Scientist: The target is an Hfq-related domain-containing protein from Synechococcales.

Target sequence: MDAAGFDPTLPGFRLIQSWMREKRVLSIELVDGRRLDGRLDWQDPEYLALRRDESIDPILIARRAVITVRPLI

Starting binder: SWRKQLPFLVSEENIRIVRRVISILEKEKTVEAARKKLGKMYKKAKAEGASKKTISLLWLLFSVLEDAEGDKAEAKRLFEEVLSYLEKNV

Modelled complex:
């Protein structure tokens, strides 16, 4: 069973969606140790689309590469 | 915004799905009841091997429901926006 946010019927999806609606800056930890910060532009079954700069296209992050998703305060 | 995904989700099948979900939303008393029915549709679609395009559309509809924040009239309005886009671009 995948982590929260991989199944849109589970609470993880709803929480992430609420962070998107609130325009929260999220910190995403990747399996290779890198961490990317930005606002989540959209999400689908395979990707999180992270917008780091309003003037450029978002980065598509493969869900299977994600360890944590955390809002920054 | 989930709207940015719409150009990639245009198909006759997805139009039929959105129409069905609008019908569900109209029949159910609350957005949460409609969400549960959408969840059943999603689980069935996955079990039946629906295409990635169809699965992605269903994920988008869950996003739309969350954006409606429990307001049934708003959810209907947003689903109709999705339907209009798909019908215009098929």
């Amino acid at each position: 069973m995948d982590a929260a946010g991989f199944d849109p019927t589970l609470p993880g999806f709803r929480l992430i969606q609420s962070w998107m609606r609130e325009k929260r800056v999220l910190s995403i930890e990747l399996v290779d140790g890198r961490r990317l910060d930005g606002r989540l532009d959209w999400q689908d079954p395979e990707y999180l689309a992270l917008r780091r700069d309003e003037s450029i296209d978002p980065i598509l992050i493969a869900r299977r590469a994600v360890i944590t998703v955390r809002p920054l305060i | 915004s989930w709207r940015k995904q719409l150009p990639f989700l245009v198909s006759e099948e997805n139009i039929r799905i959105v129409r069905r979900v609008i019908s569900i939303l109209e029949k159910e008393k609350t957005v949460e009841a409609a969400r549960k029915k959408l969840g059943k549709m999603y689980k069935k679609a996955k079990a039946e091997g629906a295409s990635k395009k169809t699965i992605s559309l269903l994920w988008l509809l869950f996003s739309v429901l969350e954006d409606a924040e429990g307001d049934k009239a708003e959810a209907k309005r947003l689903f109709e926006e999705v339907l209009s886009y798909l019908e215009k671009n098929v």

Colleague: All structures and outcomes here are computed predictions rather than measurements.

Scientist: For the first trial, tell me if mutating the binder's glutamate 32 to tyrosine and serine 56 to phenylalanine compromises binding.

Colleague: Yes, predicted binding is compromised. In helix 4, Phe56 covers the target's Asp44, Pro45 and Glu46 more fully than serine does. But helix 3 loses Glu32's salt bridge to target Arg14 and Arg35's hydrogen bond to the target backbone, which may outweigh that gain.

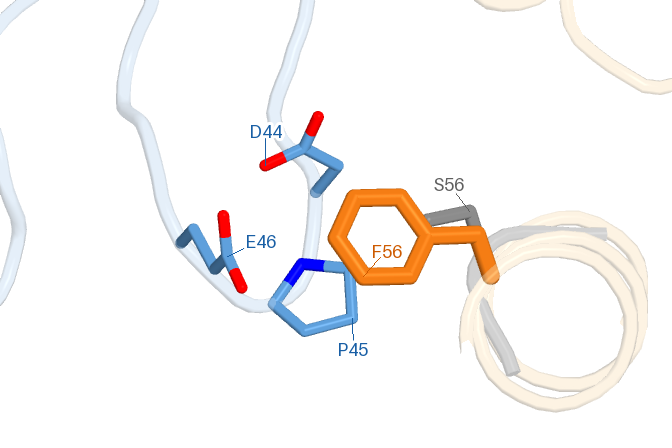
Serine 56 to phenylalanine beside target Asp44, Pro45 and Glu46, with the old side chain gray, the new one orange and target residues blue. These views use one predicted model apiece and draw its polar contacts as dashes; only those that persist from model to model count as bonds in the text.

Scientist: Would glutamate 32 to serine with isoleucine 55 to alanine change binding?

Colleague: Yes, it is predicted to weaken. The same salt bridge and hydrogen bond disappear, and Ala55 scarcely reaches target Pro45, which isoleucine rests against. The starting design remains the template.

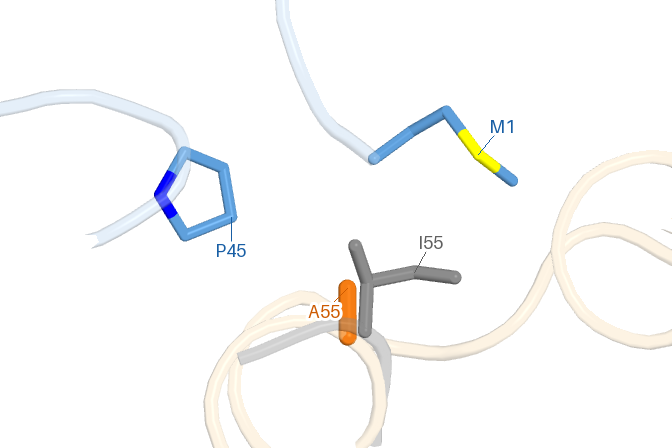
Isoleucine 55 to alanine, with target Met1 and Pro45.

Scientist: I only have budget for improvements. Does glutamate 32 to aspartate with phenylalanine 62 to alanine qualify?

Colleague: It doesn't; predicted binding falls sharply, with no reliable placement on the target. Aspartate keeps the charge but shortens the reach, while alanine removes a helix 4 ring that nestles against target Pro8, Thr9 and Phe13.

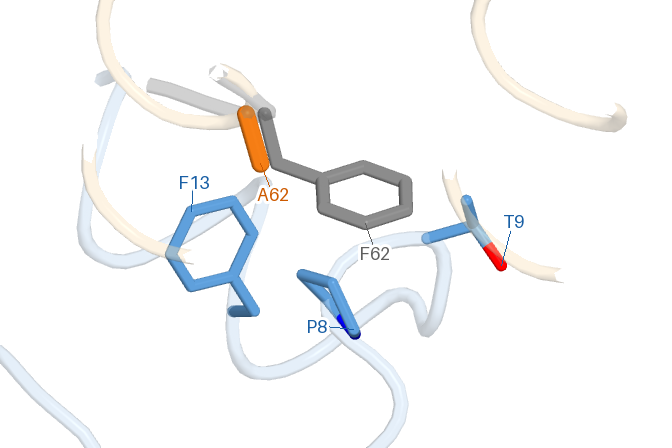
Phenylalanine 62 to alanine, with target Pro8, Thr9 and Phe13.

Scientist: What is your best estimate for lysine 43 to glutamine with phenylalanine 62 to serine?

Colleague: Much weaker binding, by this estimate, and again no trustworthy arrangement. Lys43 only grazes the target, so I suspect the greater cost is leaving a small polar serine facing a largely nonpolar patch.

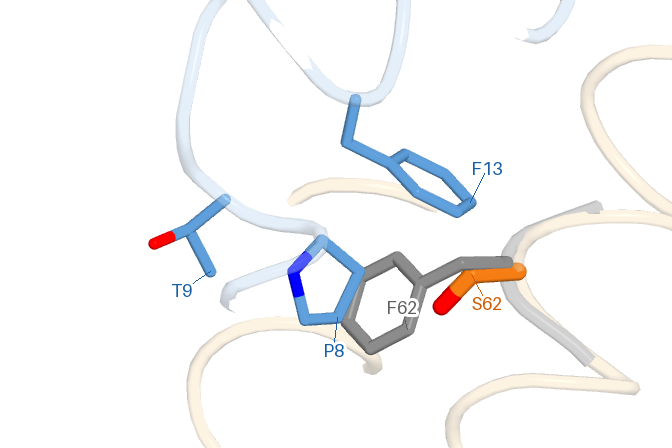
Phenylalanine 62 to serine, with target Pro8, Thr9 and Phe13.

Scientist: If the template acquires lysine 43 to histidine, which way would binding move?

Colleague: Upward, most likely. From helix 3, histidine lies against target Asp7 and Thr9, which lysine merely brushes, and hydrogen-bonds to Asp7. Its compact polar ring seems to suit that loop, although the binder's Ile55 slips off target Pro45. This becomes the template.

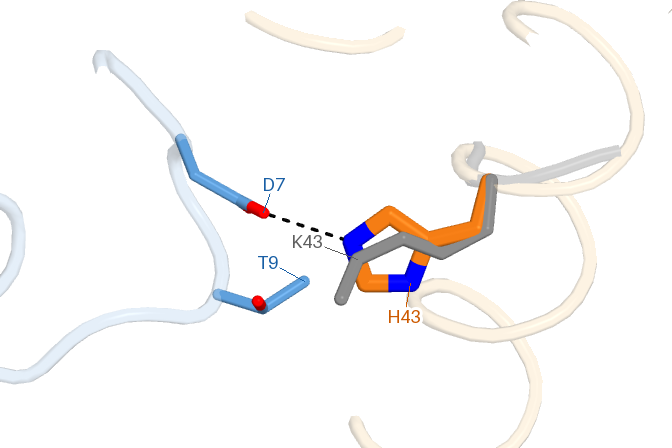
Lysine 43 to histidine, with target Asp7 and Thr9.

Scientist: Does glycine 39 to lysine with phenylalanine 62 to leucine compromise recognition?

Colleague: Yes, severely in the prediction, which finds no convincing complex. Lysine may crowd target Thr9, beside Gly39, and leucine, though hydrophobic, lacks phenylalanine's flat face. Either could be responsible.

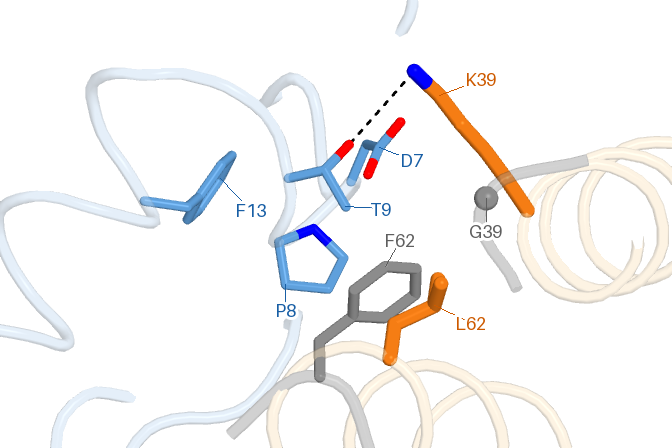
Glycine 39 to lysine and phenylalanine 62 to leucine, with target Asp7, Pro8, Thr9 and Phe13.

Scientist: Tell me if lysine 46 to leucine with phenylalanine 62 to histidine compromises binding.

Colleague: Yes, the predicted loss is large. Leu46 gains a contact with target Ala4, but His62 keeps only Pro8 and Phe13, losing Thr9, and the binder's nearby Trp59 rearranges its contacts. A more polar ring may suit that patch poorly.

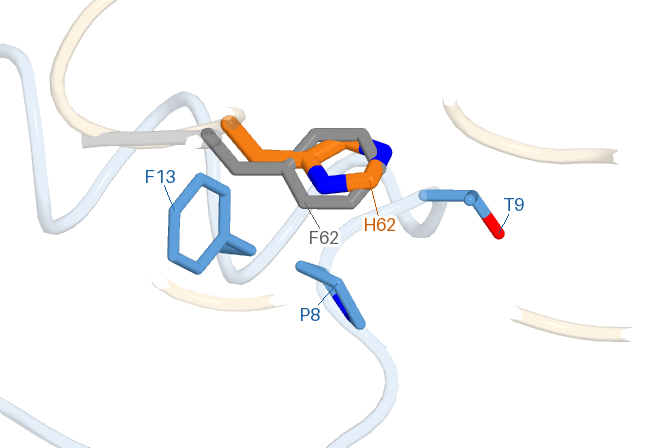
Phenylalanine 62 to histidine, with target Pro8, Thr9 and Phe13.

Scientist: Would lysine 4 to serine with serine 56 to asparagine make any difference?

Colleague: Yes, modelled binding is stronger. In helix 1, Lys4 forms a salt bridge with target Asp41 but sits near the positive Arg51. Serine trades both for a hydrogen bond to target Trp42, while Asn56 settles against target Pro45. Either could help, and both enter the template.

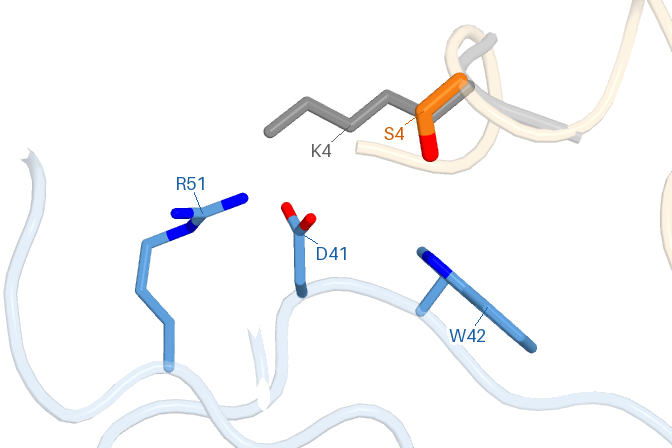
Lysine 4 to serine, with target Asp41, Trp42 and Arg51.

Scientist: Does arginine 35 to glutamate with tryptophan 59 to alanine qualify for my budget?

Colleague: It doesn't; computed binding drops steeply. Glu35 replaces a like-charge encounter with a salt bridge to target Arg14, but Glu32's bridge goes, as does Arg35's hydrogen bond to the target's Pro8 backbone. Ala59 still touches target Phe6 and Pro45 but loses the rest of tryptophan's broad footprint, including Pro8 and Phe13, probably leaving a hollow.

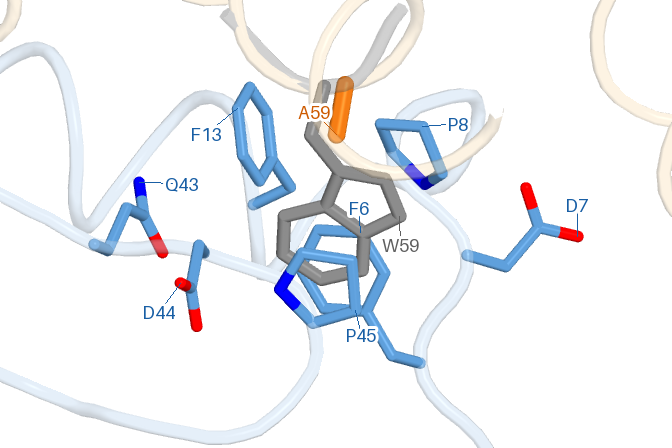
Tryptophan 59 to alanine, with target Phe6, Asp7, Pro8, Phe13, Gln43, Asp44 and Pro45.

Scientist: How do you estimate arginine 16 to proline with tryptophan 59 to phenylalanine?

Colleague: It strengthens predicted binding. Phe59 keeps target Phe6, Pro8, Phe13, Asp44 and Pro45, gives up Asp7 and Arg63, and adds Gln43. The binder's Tyr42 also gains a hydrogen bond to the Phe6 backbone. The smaller ring may fit better, though position 16, in helix 2 without steady target contact, could act indirectly. Both mutations carry forward.

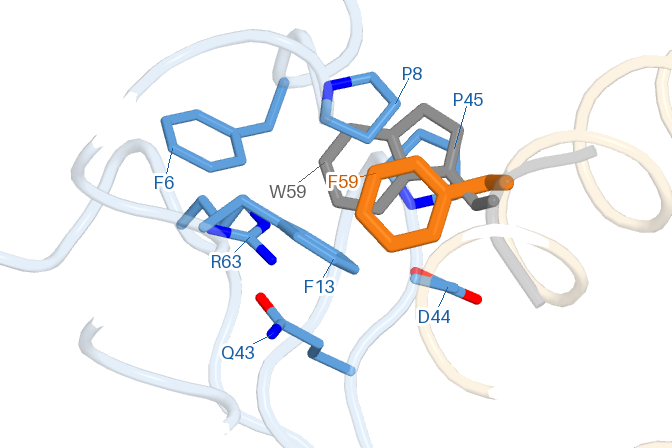
Tryptophan 59 to phenylalanine, with target Phe6, Pro8, Phe13, Gln43, Asp44, Pro45 and Arg63.

Scientist: With serine 1 to asparagine, where would binding go?

Colleague: Probably nowhere; the prediction is essentially flat. Both residues hydrogen-bond to target Asp41 through their backbone, which plausibly explains the tolerance. The template keeps serine.

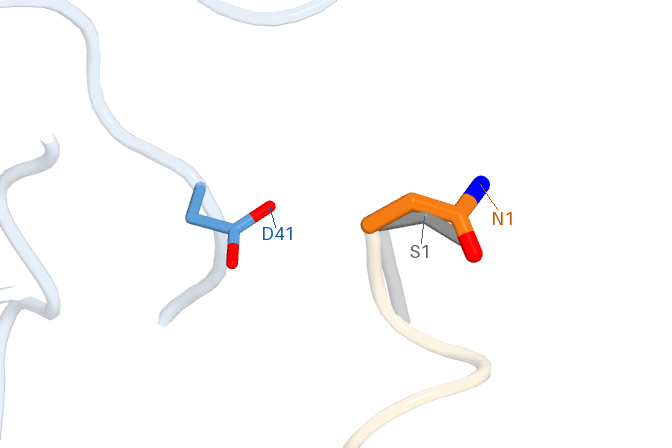
Serine 1 to asparagine, with target Asp41.

Scientist: Does tyrosine 42 to phenylalanine with phenylalanine 62 to tyrosine compromise recognition?

Colleague: Yes, modelled recognition suffers badly. Phe42 still meets target Pro8 but loses the hydrogen bond to the Phe6 backbone. Tyr62 keeps the same neighbours, so any penalty there, perhaps from burying a hydroxyl, isn't evident in the contacts.

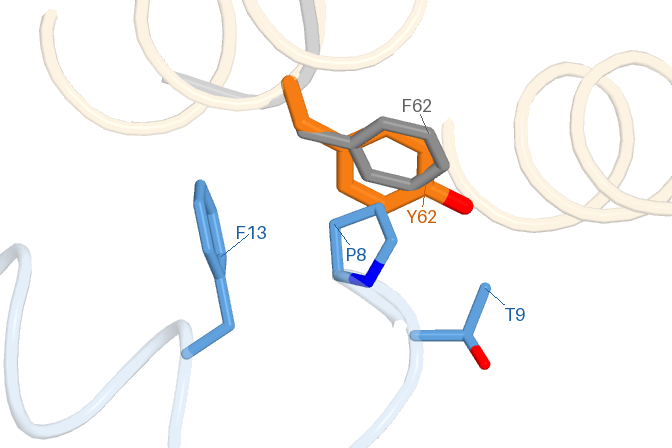
Phenylalanine 62 to tyrosine, with target Pro8, Thr9 and Phe13.

Scientist: Tell me if serine 1 to phenylalanine with serine 4 to tyrosine compromises binding.

Colleague: Yes, heavily, as predicted. Tyr4 leans on target Asp41 and Trp42 but loses serine's hydrogen bond, and Phe1 keeps only part of the bonding to Asp41. The binder's Asn56 also leaves target Pro45. Bulk here may displace the binder.

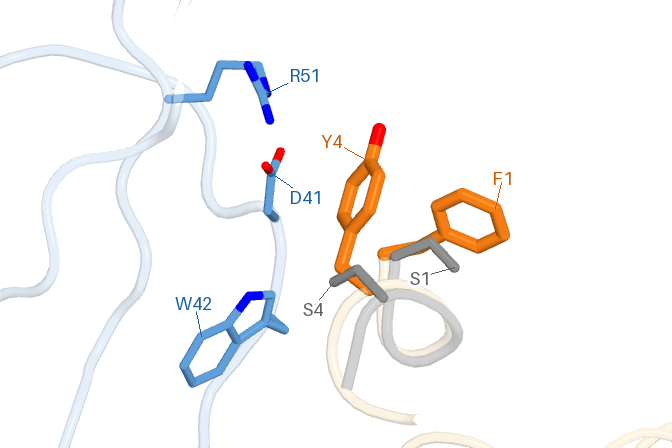
Serine 1 to phenylalanine and serine 4 to tyrosine, with target Asp41, Trp42 and Arg51.

Scientist: Would glutamate 66 to threonine with aspartate 67 to glutamate alter binding?

Colleague: Yes, it is expected to be far weaker. From helix 4, Glu66 forms a salt bridge with target Arg14, touches Gln17 and hydrogen-bonds to Arg21 through its backbone. The shorter, neutral threonine retains only Gln17. Position 67 has little contact to lose, so I suspect 66.

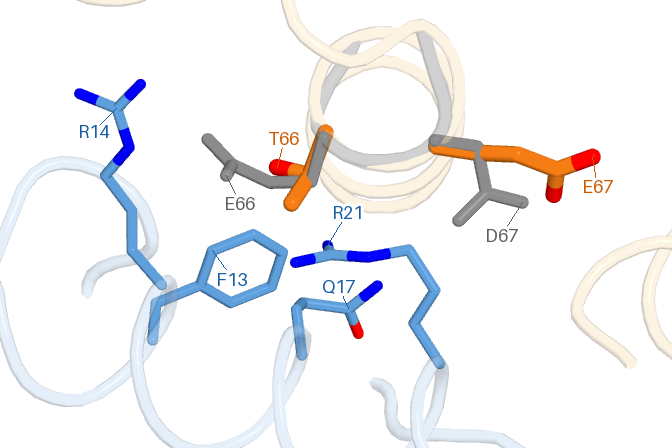
Glutamate 66 to threonine and aspartate 67 to glutamate, with target Phe13, Arg14, Gln17 and Arg21.

Scientist: Does serine 4 to methionine with histidine 43 to isoleucine earn a place in my budget?

Colleague: It doesn't; predicted binding goes down. Met4 touches target Asp41 and Trp42 without serine's hydrogen bond, and Ile43 loses hold of target Asp7 and Thr9. Both sites seem to prefer polar partners.

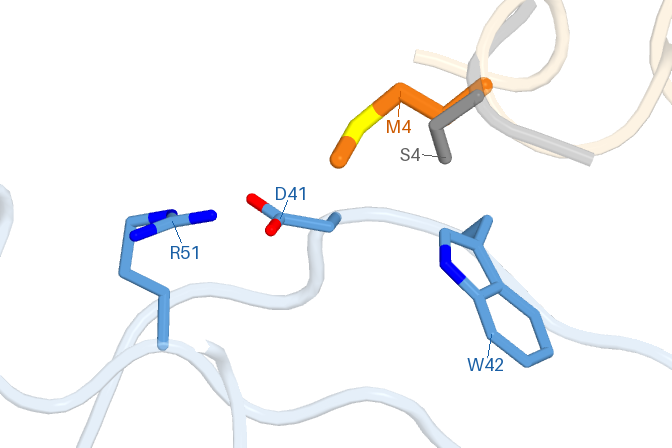
Serine 4 to methionine, with target Asp41, Trp42 and Arg51.

Scientist: Your estimate for serine 63 to arginine with aspartate 67 to serine?

Colleague: Greatly weakened binding, by this estimate. The new arginine reaches target Phe13 and the Gln43 backbone, and still touches Gln17, but serine's hydrogen bond to Gln17 is gone. Ser67 makes no lasting contact. The binder's Ser1 and Ser4 also lose their hydrogen bonds, suggesting that the long side chain shifts the fit.

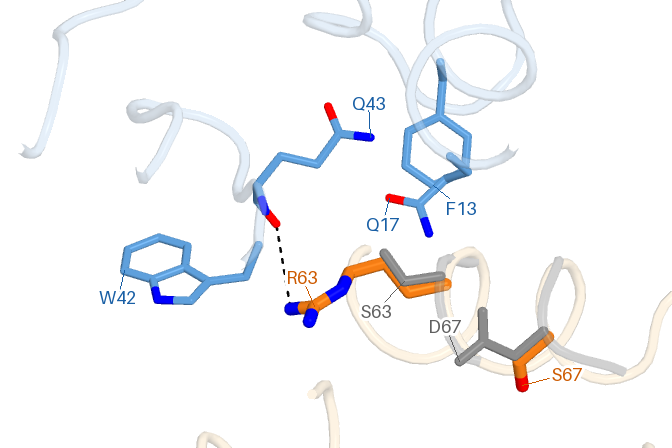
Serine 63 to arginine and aspartate 67 to serine, with target Phe13, Gln17, Trp42 and Gln43.

Scientist: Suppose the template acquires arginine 35 to asparagine and glutamate 66 to lysine. Which way does binding move?

Colleague: Far downward, most likely, with no dependable docking. Lys66 would bring positive charge toward target Arg14 and Arg21, and Asn35 may be too short to reach the target's Pro8 backbone.

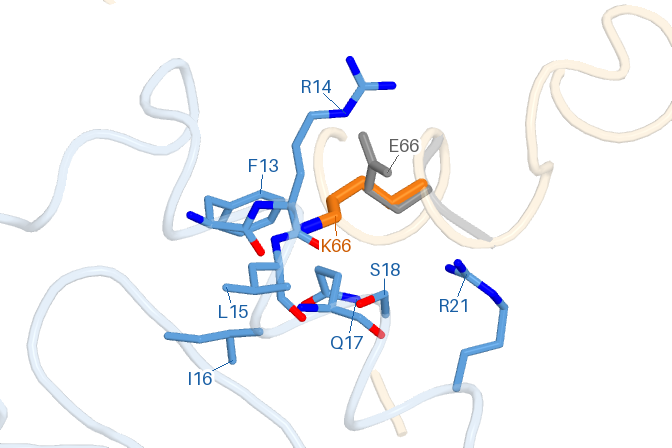
Glutamate 66 to lysine, overlaid on the template's pose, with target Phe13 through Ser18 and Arg21.

Scientist: Does isoleucine 55 to valine with phenylalanine 62 to aspartate compromise recognition?

Colleague: Yes, drastically in the prediction; no credible complex emerges. Ile55 only skims target Pro45, so the likelier cause is a charge replacing the ring against target Pro8 and Phe13.

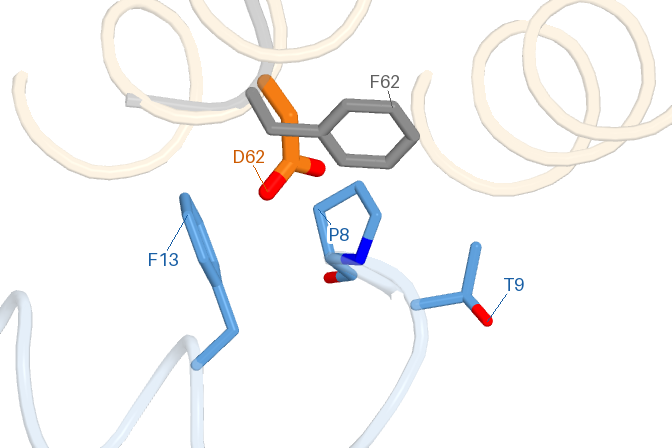
Phenylalanine 62 to aspartate, overlaid on the template's pose, with target Pro8, Thr9 and Phe13.

Scientist: Which design is best overall?

Colleague: The template carrying Ser4, Pro16, His43, Asn56 and Phe59. It is predicted to bind far better than the start, through a confidently modelled interface.

Final binder: SWRSQLPFLVSEENIPIVRRVISILEKEKTVEAARKKLGKMYHKAKAEGASKKTINLLFLLFSVLEDAEGDKAEAKRLFEEVLSYLEKNV

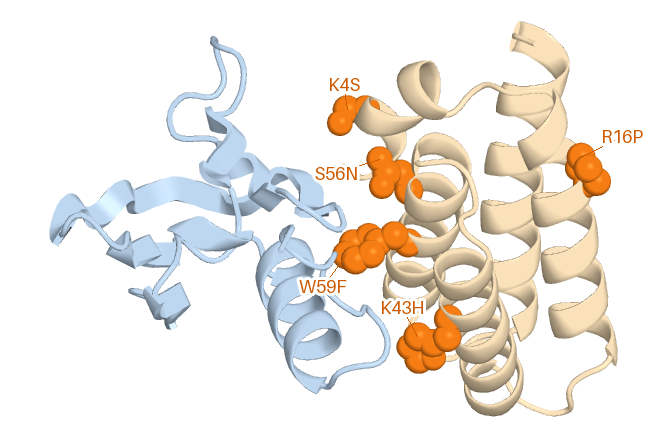
The final complex, with the target pale blue, the binder pale orange and side chains that differ from the start as orange spheres.

Scientist: What does this target want from a binder?

Colleague: The predictions favor phenylalanines at binder positions 59 and 62, covering the target's nonpolar patch around Pro8 and Phe13. Every replacement of Phe62 fares much worse, though always alongside another mutation.

Around that core, they favor acids at binder positions 32, 66 and 69 facing target Arg14 and Arg21, and Lys52 facing target Glu46. They also favor hydrogen bonds from the binder's His43 to Asp7, Tyr42 and Arg35 to the target backbone, Ser4 to Trp42, Ser63 to Gln17, and the backbone of residue 1 to Asp41.

They argue against stripping the ring from 59, removing or reversing those acidic charges, and putting bulk at 4 or 63, where new contacts come at the expense of existing hydrogen bonds.